Minibinder variants against a Fis family transcriptional regulator

Target, a Fis family transcriptional regulator from the Burkholderia cepacia complex: MNVGLAYHMALEALRQGRATDTDMNHLALALNMAMALCELGRGADELSRVHEAQDALVRCEPYSRTVGHWIVNGDTYKLLCDVLGLHDQQLAQAKQKEIREACKYVNRQRHAGNVIRLEEVAGHDREAGIERGSAV

Starting binder, 67 residues: MEEMLELAMKGQISFEDFAEFMEKRGYDRDDIELLYEALKLVGQAQSKGEDSLFAILKELVRKRRRR

Here is the predicted structure of the unmutated complex.
């Protein structure tokens, strides 16, 4: 059962250097769904790895904007493959109700206004999150 | 296949027609429903002119790193 057609096509596009913003939104949805399902108990032991994949995908954005297309390094690609493989298993094992609850959670976060308006307005330290424990 | 995914994202194909197409390719209806809902979520983000799904991801990551 391969319900992951859209995010696997997006992952391949990313590997080939032809990913669009739509592809990145498919990957973001998949990773956020994987996190939500871990919190519901499906693959809970892998939550920290899902977090790593989320971090890695976000970290590719500054360089991707500089070069004009979405690009990830090989380590990030392998991590995405691992976590999307986990997500395939979550979707195969989860009950339909659990998947719908995870979708509702992700959709609610989009409308909560908690994403761009709060953190981007903070702007108090454009390097704060980058410098936490790192040389960048 | 890519054309059908695009139509679903744009809201230009009903679930019933989308499901018929996908069932002929061996997908189970419950999986098709999930895929269709995911396609609509991504399409709605694009039609509103923002990367809201990626933006949500960015803020989740930023909040976690600030702890």
């Amino acid at each position: 059962m391969n319900v992951g057609l859209a995010y696997h096509m997006a992952l391949e596009a990313l590997r080939q250097g032809r990913a669009t913003d739509t592809d990145m939104n498919h990957l973001a949805l998949a990773l956020n769904m994987a996190m939500a399902l871990c919190e519901l108990g499906r693959g809970a032991d892998e939550l920290s790895r899902v977090h790593e994949a989320q971090d890695a995908l976000v970290r590719c954005e500054p360089y991707s904007r500089t070069v004009g297309h979405w690009i990830v390094n090989g380590d990030t690609y392998k991590l995405l493959c691992d976590v999307l493989g986990l997500h395939d298993q979550q979707l195969a094992q989860a009950k339909q109700k659990e998947i719908r609850e995870a979708c509702k959670y992700v959709n609610r976060q989009r409308h909560a206004g908690n994403v761009i308006r709060l953190e981007e307005v903070a702007g108090h330290d454009r390097e704060a999150g980058i410098e936490r424990g790192s040389a960048v | 296949m890519e054309e059908m995914l695009e139509l679903a994202m744009k809201g230009q194909i009903s679930f019933e027609d989308f499901a018929e197409f996908m069932e002929k390719r061996g997908y189970d209806r419950d999986d098709i429903e999930l895929l269709y809902e995911a396609l609509k979520l991504v399409g709605q983000a694009q039609s509103k002119g923002e990367d809201s799904l990626f933006a949500i991801l960015k803020e989740l990551v930023r909040k976690r790193r600030r702890r």

The binder met a mostly helical site, mainly through its third and fourth helices. Helix 3 ran from target Q96 and R100 toward N25, H26 and R110. Helix 4 covered a nonpolar patch of target M24, A28, L57, V58 and W70, with salt bridges from binder K58 to target E61 and from binder R64 to target D55.

All structures and binding outcomes here came from prediction, and none was measured. Each candidate was built on and compared with the reference, the best design up to that point, initially the starting binder.

F54K replaced a helix 4 ring that lay against target M24, A28, L57, E61 and W70. Set against the reference, its predicted binding was inferior. No reliable complex emerged, probably because a flexible, charged side chain suited this largely nonpolar pocket poorly.

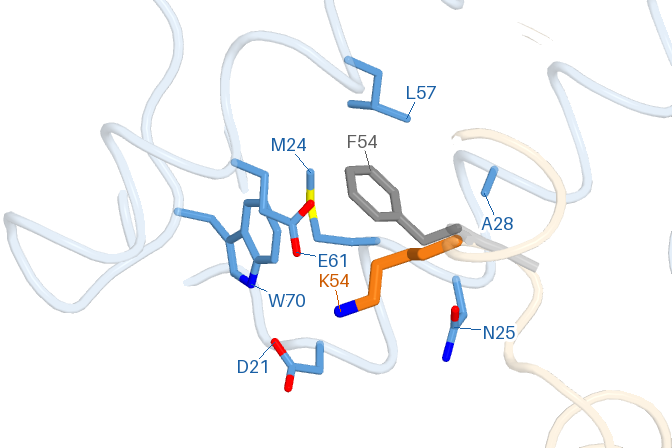
F54K near target M24, A28, L57 and W70, with the old side chain gray, the new one orange and target residues blue. The close-ups each come from a single predicted structure, whose polar contacts are dashed; the text goes by what most predictions agree on, which may be fewer bonds.

V42E changed a helix 3 valine that touched target N25 and H26. The mutation hindered modelled binding and left the binder without a convincing placement. A longer, charged side chain may have been hard to fit or keep hydrated there.

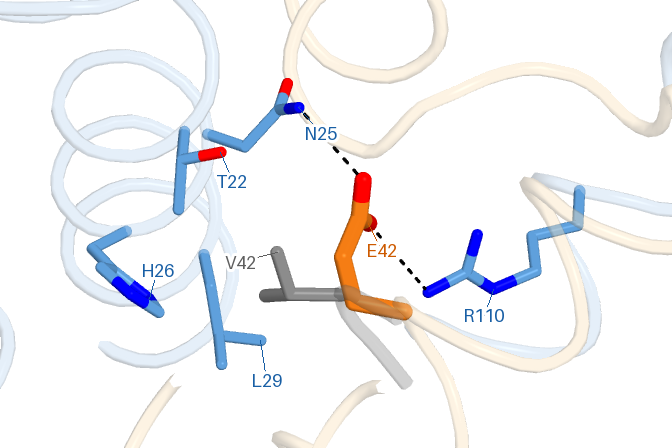
V42E beside target N25, H26 and L29.

M9K/L53K/E59I altered binder residues that met target T22, N25 and, faintly, N114, respectively. In silico, affinity declined relative to the reference. The complex became uncertain, and although two lysines in place of nonpolar contacts offered a plausible cause, no single mutation could be blamed.

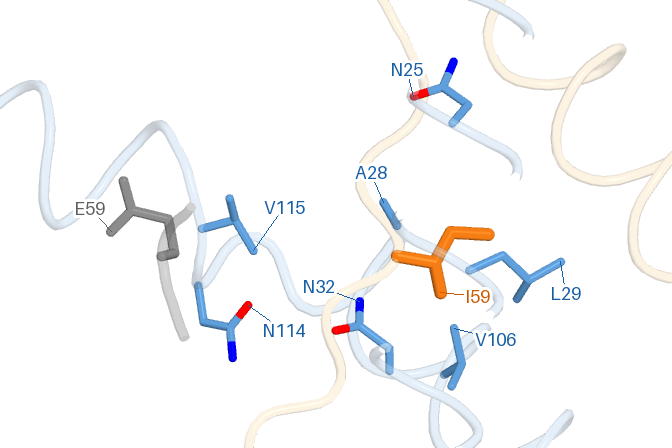
E59I overlaid on the reference pose, with target residues including N114 and V115.

L34A shortened a helix 3 leucine resting on target V3 and I99. Computed binding proved inferior to the reference's. There was no dependable pose to inspect, but alanine probably supplied too little nonpolar surface.

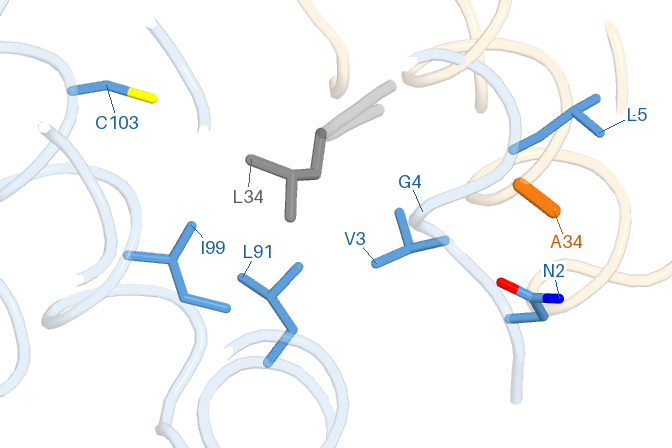
L34A overlaid on the reference pose, near target V3, I99 and C103.

In D30H/V42Q/L57T, the original aspartate had grazed target Q96, the valine had touched N25 and H26, and the leucine had sat among A28, Q54, L57 and V58. The combination hindered predicted binding and gave no trustworthy arrangement. Making two nonpolar contacts polar may have been responsible, though the effects were not separated.

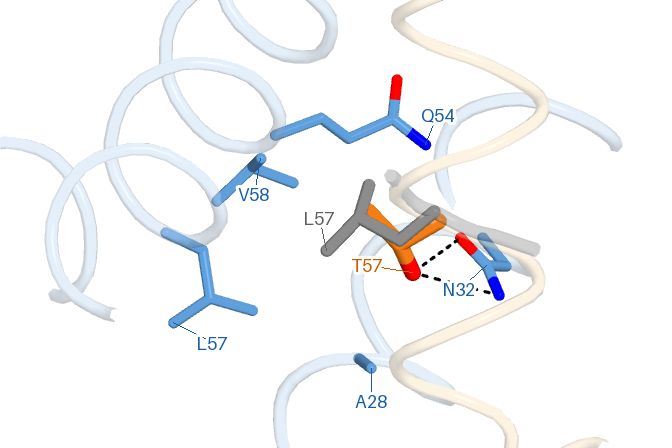
Binder L57T among target A28, Q54, L57 and V58.

S52N changed a serine in the loop before helix 4 that had no lasting target contact. Modelled affinity fell below the reference's, and the binder could not be placed with confidence. The contacts did not explain the loss.

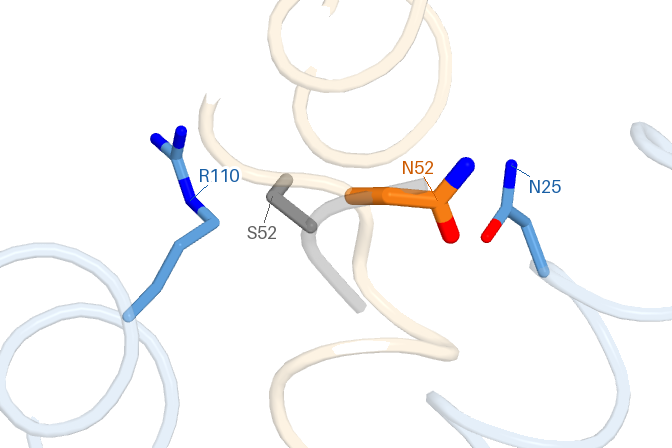
S52N with target N25 and R110.

D31V/E59M/R64F removed three binder charges. The aspartate had touched target M1 and V3, the glutamate had brushed N114, and the arginine had lain against H51 while bonding to Q54 and D55. Predicted binding was inferior to the reference's, with no reliable pose. Losing the arginine's salt bridge and hydrogen bond was one possible cause, untested on its own.

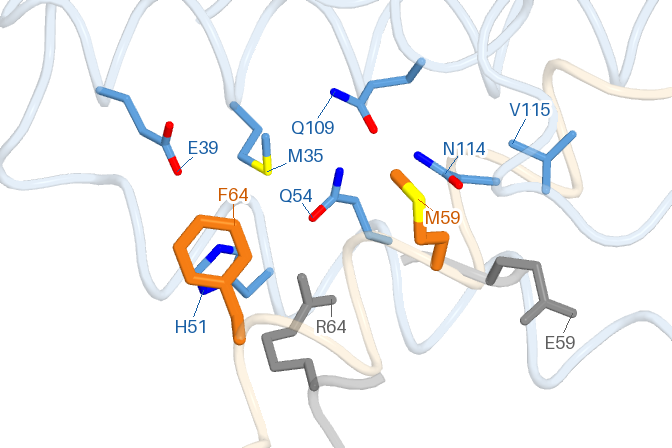
R64F and E59M with target H51, Q54 and N114.

S52D put an acid in place of the loop serine, which lacked a steady target partner. It hindered computed binding, and the complex was again uncertain. Since asparagine had also done poorly, the loop's shape may have mattered more than charge.

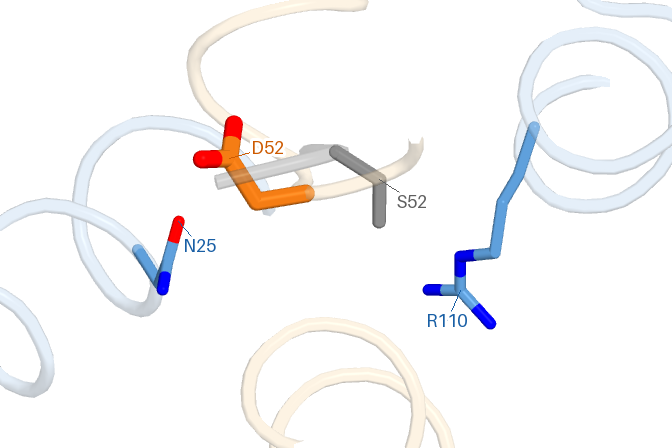
S52D with target N25 and R110.

L34V trimmed the leucine that met target V3 and I99. In silico, affinity was on par with the reference, which was retained. The binder shifted, the valine met target Q96 and R100, and binder E33 gained a salt bridge to target K104 while some helix 1 contacts lapsed. Valine apparently kept enough bulk where alanine had not.

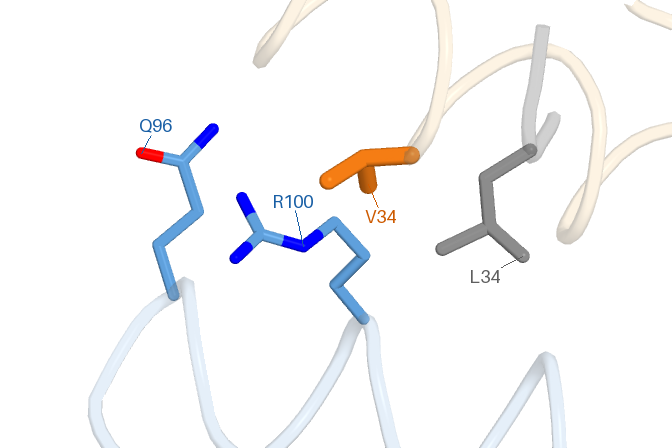
L34V near target Q96 and R100, with the old binder overlaid on the new pose.

Q44D replaced a helix 3 glutamine hydrogen-bonded to target R110. Its predicted binding was indistinguishable from the reference's, and it was not kept. Aspartate formed a salt bridge to the same arginine, seemingly an even trade of polar interactions.

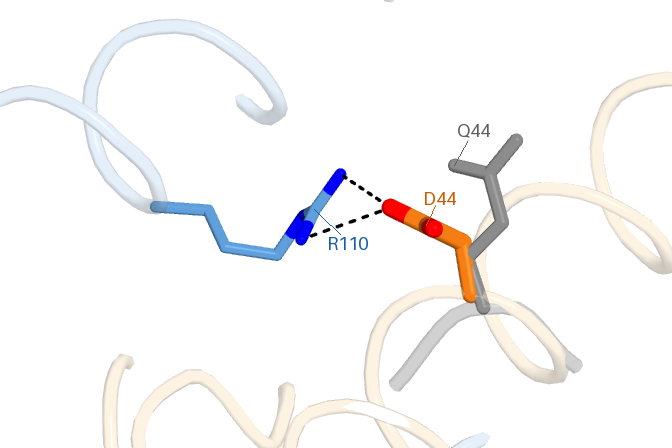
Q44D beside target R110.

A45L enlarged a helix 3 alanine that only grazed target R110. The mutation helped modelled binding, and this candidate became the reference. In a shifted pose, leucine lay against target N25 and H26, with a backbone hydrogen bond to N25, and the backbones of binder Q12 and target I116 paired. The added surface and the repositioning probably both contributed.

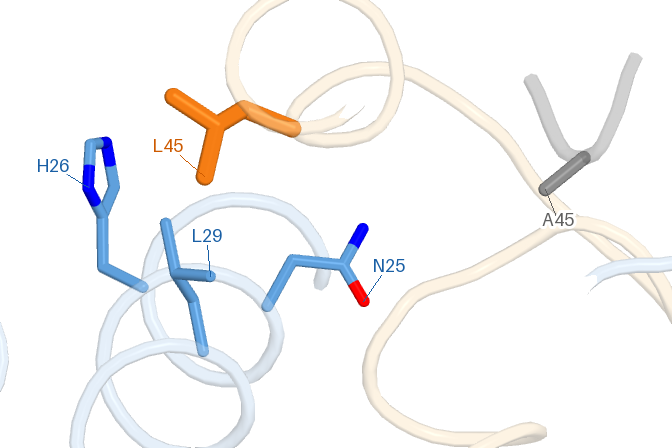
A45L near target N25, H26 and L29, with the old binder overlaid on the new pose.

L53A, added to A45L, shortened a helix 4 leucine that now touched target N25 and L29. Computed affinity improved greatly over the reference, and the mutation was carried forward. Alanine kept both neighbors and reached target A28, while binder D51 gained a salt bridge and binder M9 a backbone hydrogen bond, both to target R110. The smaller side chain likely let the helix settle closer.

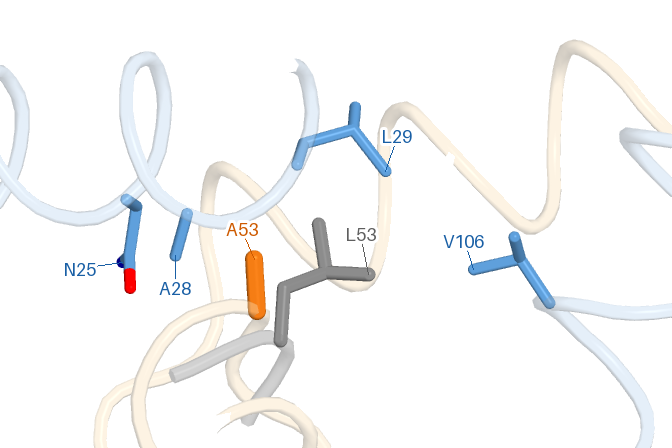
L53A beside target N25, A28 and L29.

F54Y added a hydroxyl to the ring lodged among target M24, A28, L57, E61 and W70. Predicted binding could not be told apart from that of the A45L/L53A reference, which stayed. Tyrosine preserved those contacts and hydrogen-bonded to the backbone of target L57, suggesting that the ring did most of the work.

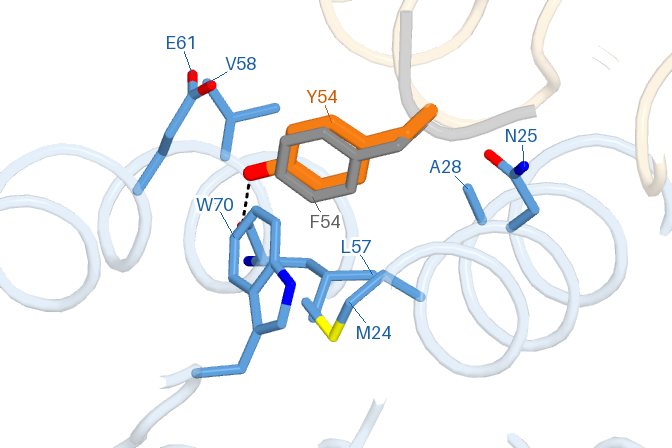
F54Y among target M24, A28, L57, E61 and W70.

I56E placed an acid where a helix 4 isoleucine leaned on target Q109 and R110. It hindered modelled binding. Glutamate still touched R110 but formed no salt bridge and lost Q109, and binder A53 lost contact with target A28. Nonpolar packing along these long target side chains seemed more useful than an opposite charge.

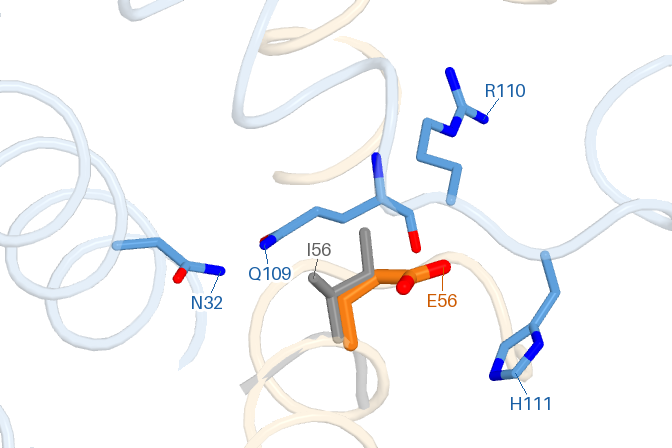
I56E beside target Q109 and R110.

D17E lengthened a helix 2 acid that touched target L118. In silico, affinity matched the reference, and the mutation was set aside. Glutamate kept the charge and the contact, which probably explained the tie despite a few contacts lost elsewhere.

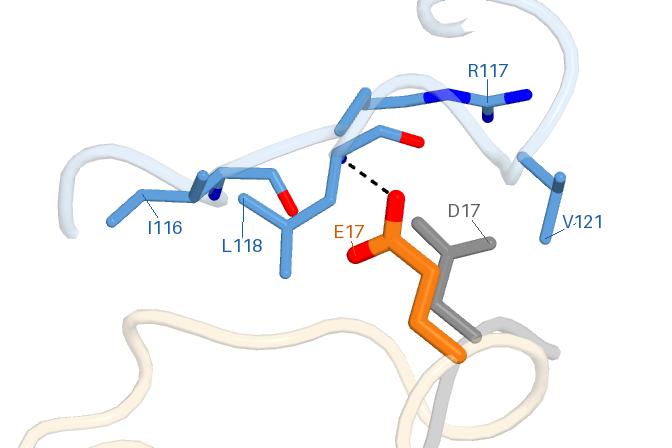
D17E near target I116, R117 and L118.

F54N substituted a small amide for the ring in the target pocket around M24, A28, L57 and W70. Set against the reference, its predicted binding was far inferior, and no credible complex remained. Together with lysine and tyrosine, this pointed to a need for a large, mostly nonpolar side chain.

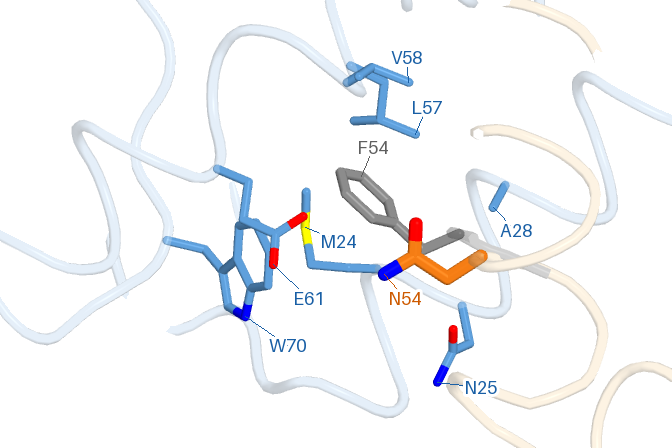
F54N among target M24, A28, L57 and W70.

Q12W changed a binder loop residue that touched target N114 and paired with the backbone of I116. It was neutral for computed binding and was not adopted. Tryptophan lay against target N114 and L118, but the backbone pairing and binder D17's contact with L118 disappeared, so gains and losses may have cancelled.

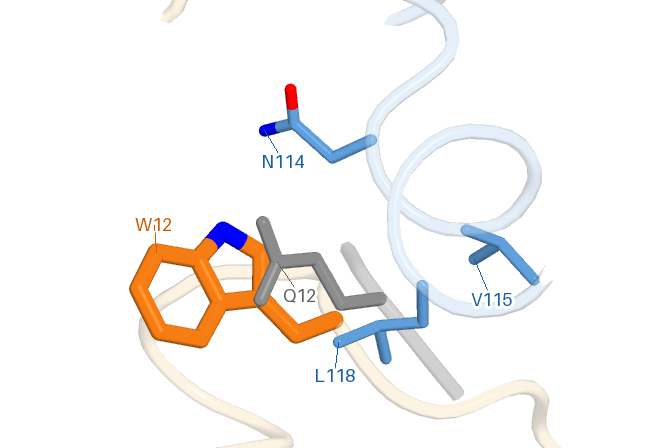
Q12W near target N114, V115 and L118.

In M4I/E50P/L60Y, the original methionine had no persistent contact, the loop glutamate had brushed target H111, and the helix 4 leucine had met target N32, M35 and Q109. Predicted affinity improved over the reference, and all three mutations were kept. Tyrosine added target Y105 to the leucine's contacts, proline rested on H111, and isoleucine only grazed L118. Binder D51 gained a hydrogen bond to target H111 and lost its salt bridge to R110. Broader aromatic packing or a stiffer loop could have helped, but no mutation was tested alone.

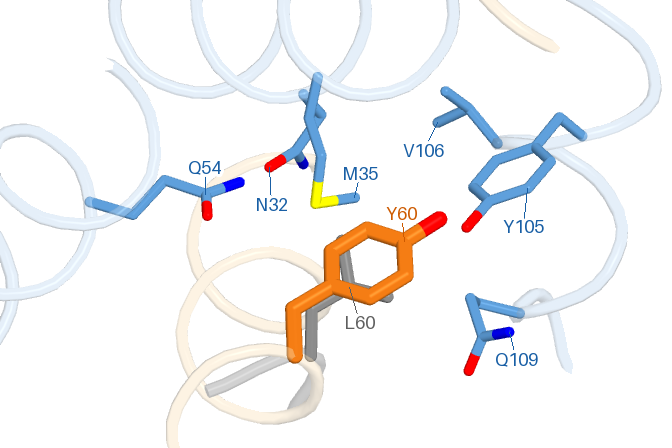
L60Y among target N32, M35, Y105 and Q109.

The best design overall carried M4I/A45L/E50P/L53A/L60Y and was predicted to bind far better than the start, with a confidently modelled interface: MEEILELAMKGQISFEDFAEFMEKRGYDRDDIELLYEALKLVGQLQSKGPDSAFAILKEYVRKRRRR

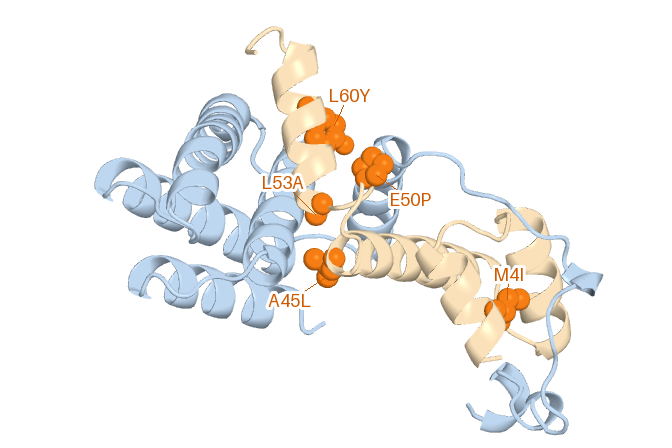
The final complex, with the target pale blue, the binder pale orange and the side chains that differ from the start as orange spheres.

Overall, the predictions favored an interface carried by binder helices 3 and 4. On helix 4, they preferred phenylalanine or tyrosine at 54 for the pocket by target W70, a small alanine at 53 against target A28 and L29, and nonpolar isoleucine at 56 by target Q109. On helix 3, they preferred leucine at 45 against target N25 and H26, leucine or valine at 34, and a polar partner for target R110 at 44, where glutamine and aspartate served equally. The best model also held binder L57 and V61 on the nonpolar patch, Y60 by target Y105, P50 by target H111, and charged E33, K58 and R64 in salt bridges, though none of these was varied alone.

The predictions disfavored lysine or asparagine at binder position 54, glutamate at 42 or 56, alanine at 34, and asparagine or aspartate in place of the loop serine at 52. They generally rewarded nonpolar side chains sized to their space, whether larger or smaller, over acids added near target R110.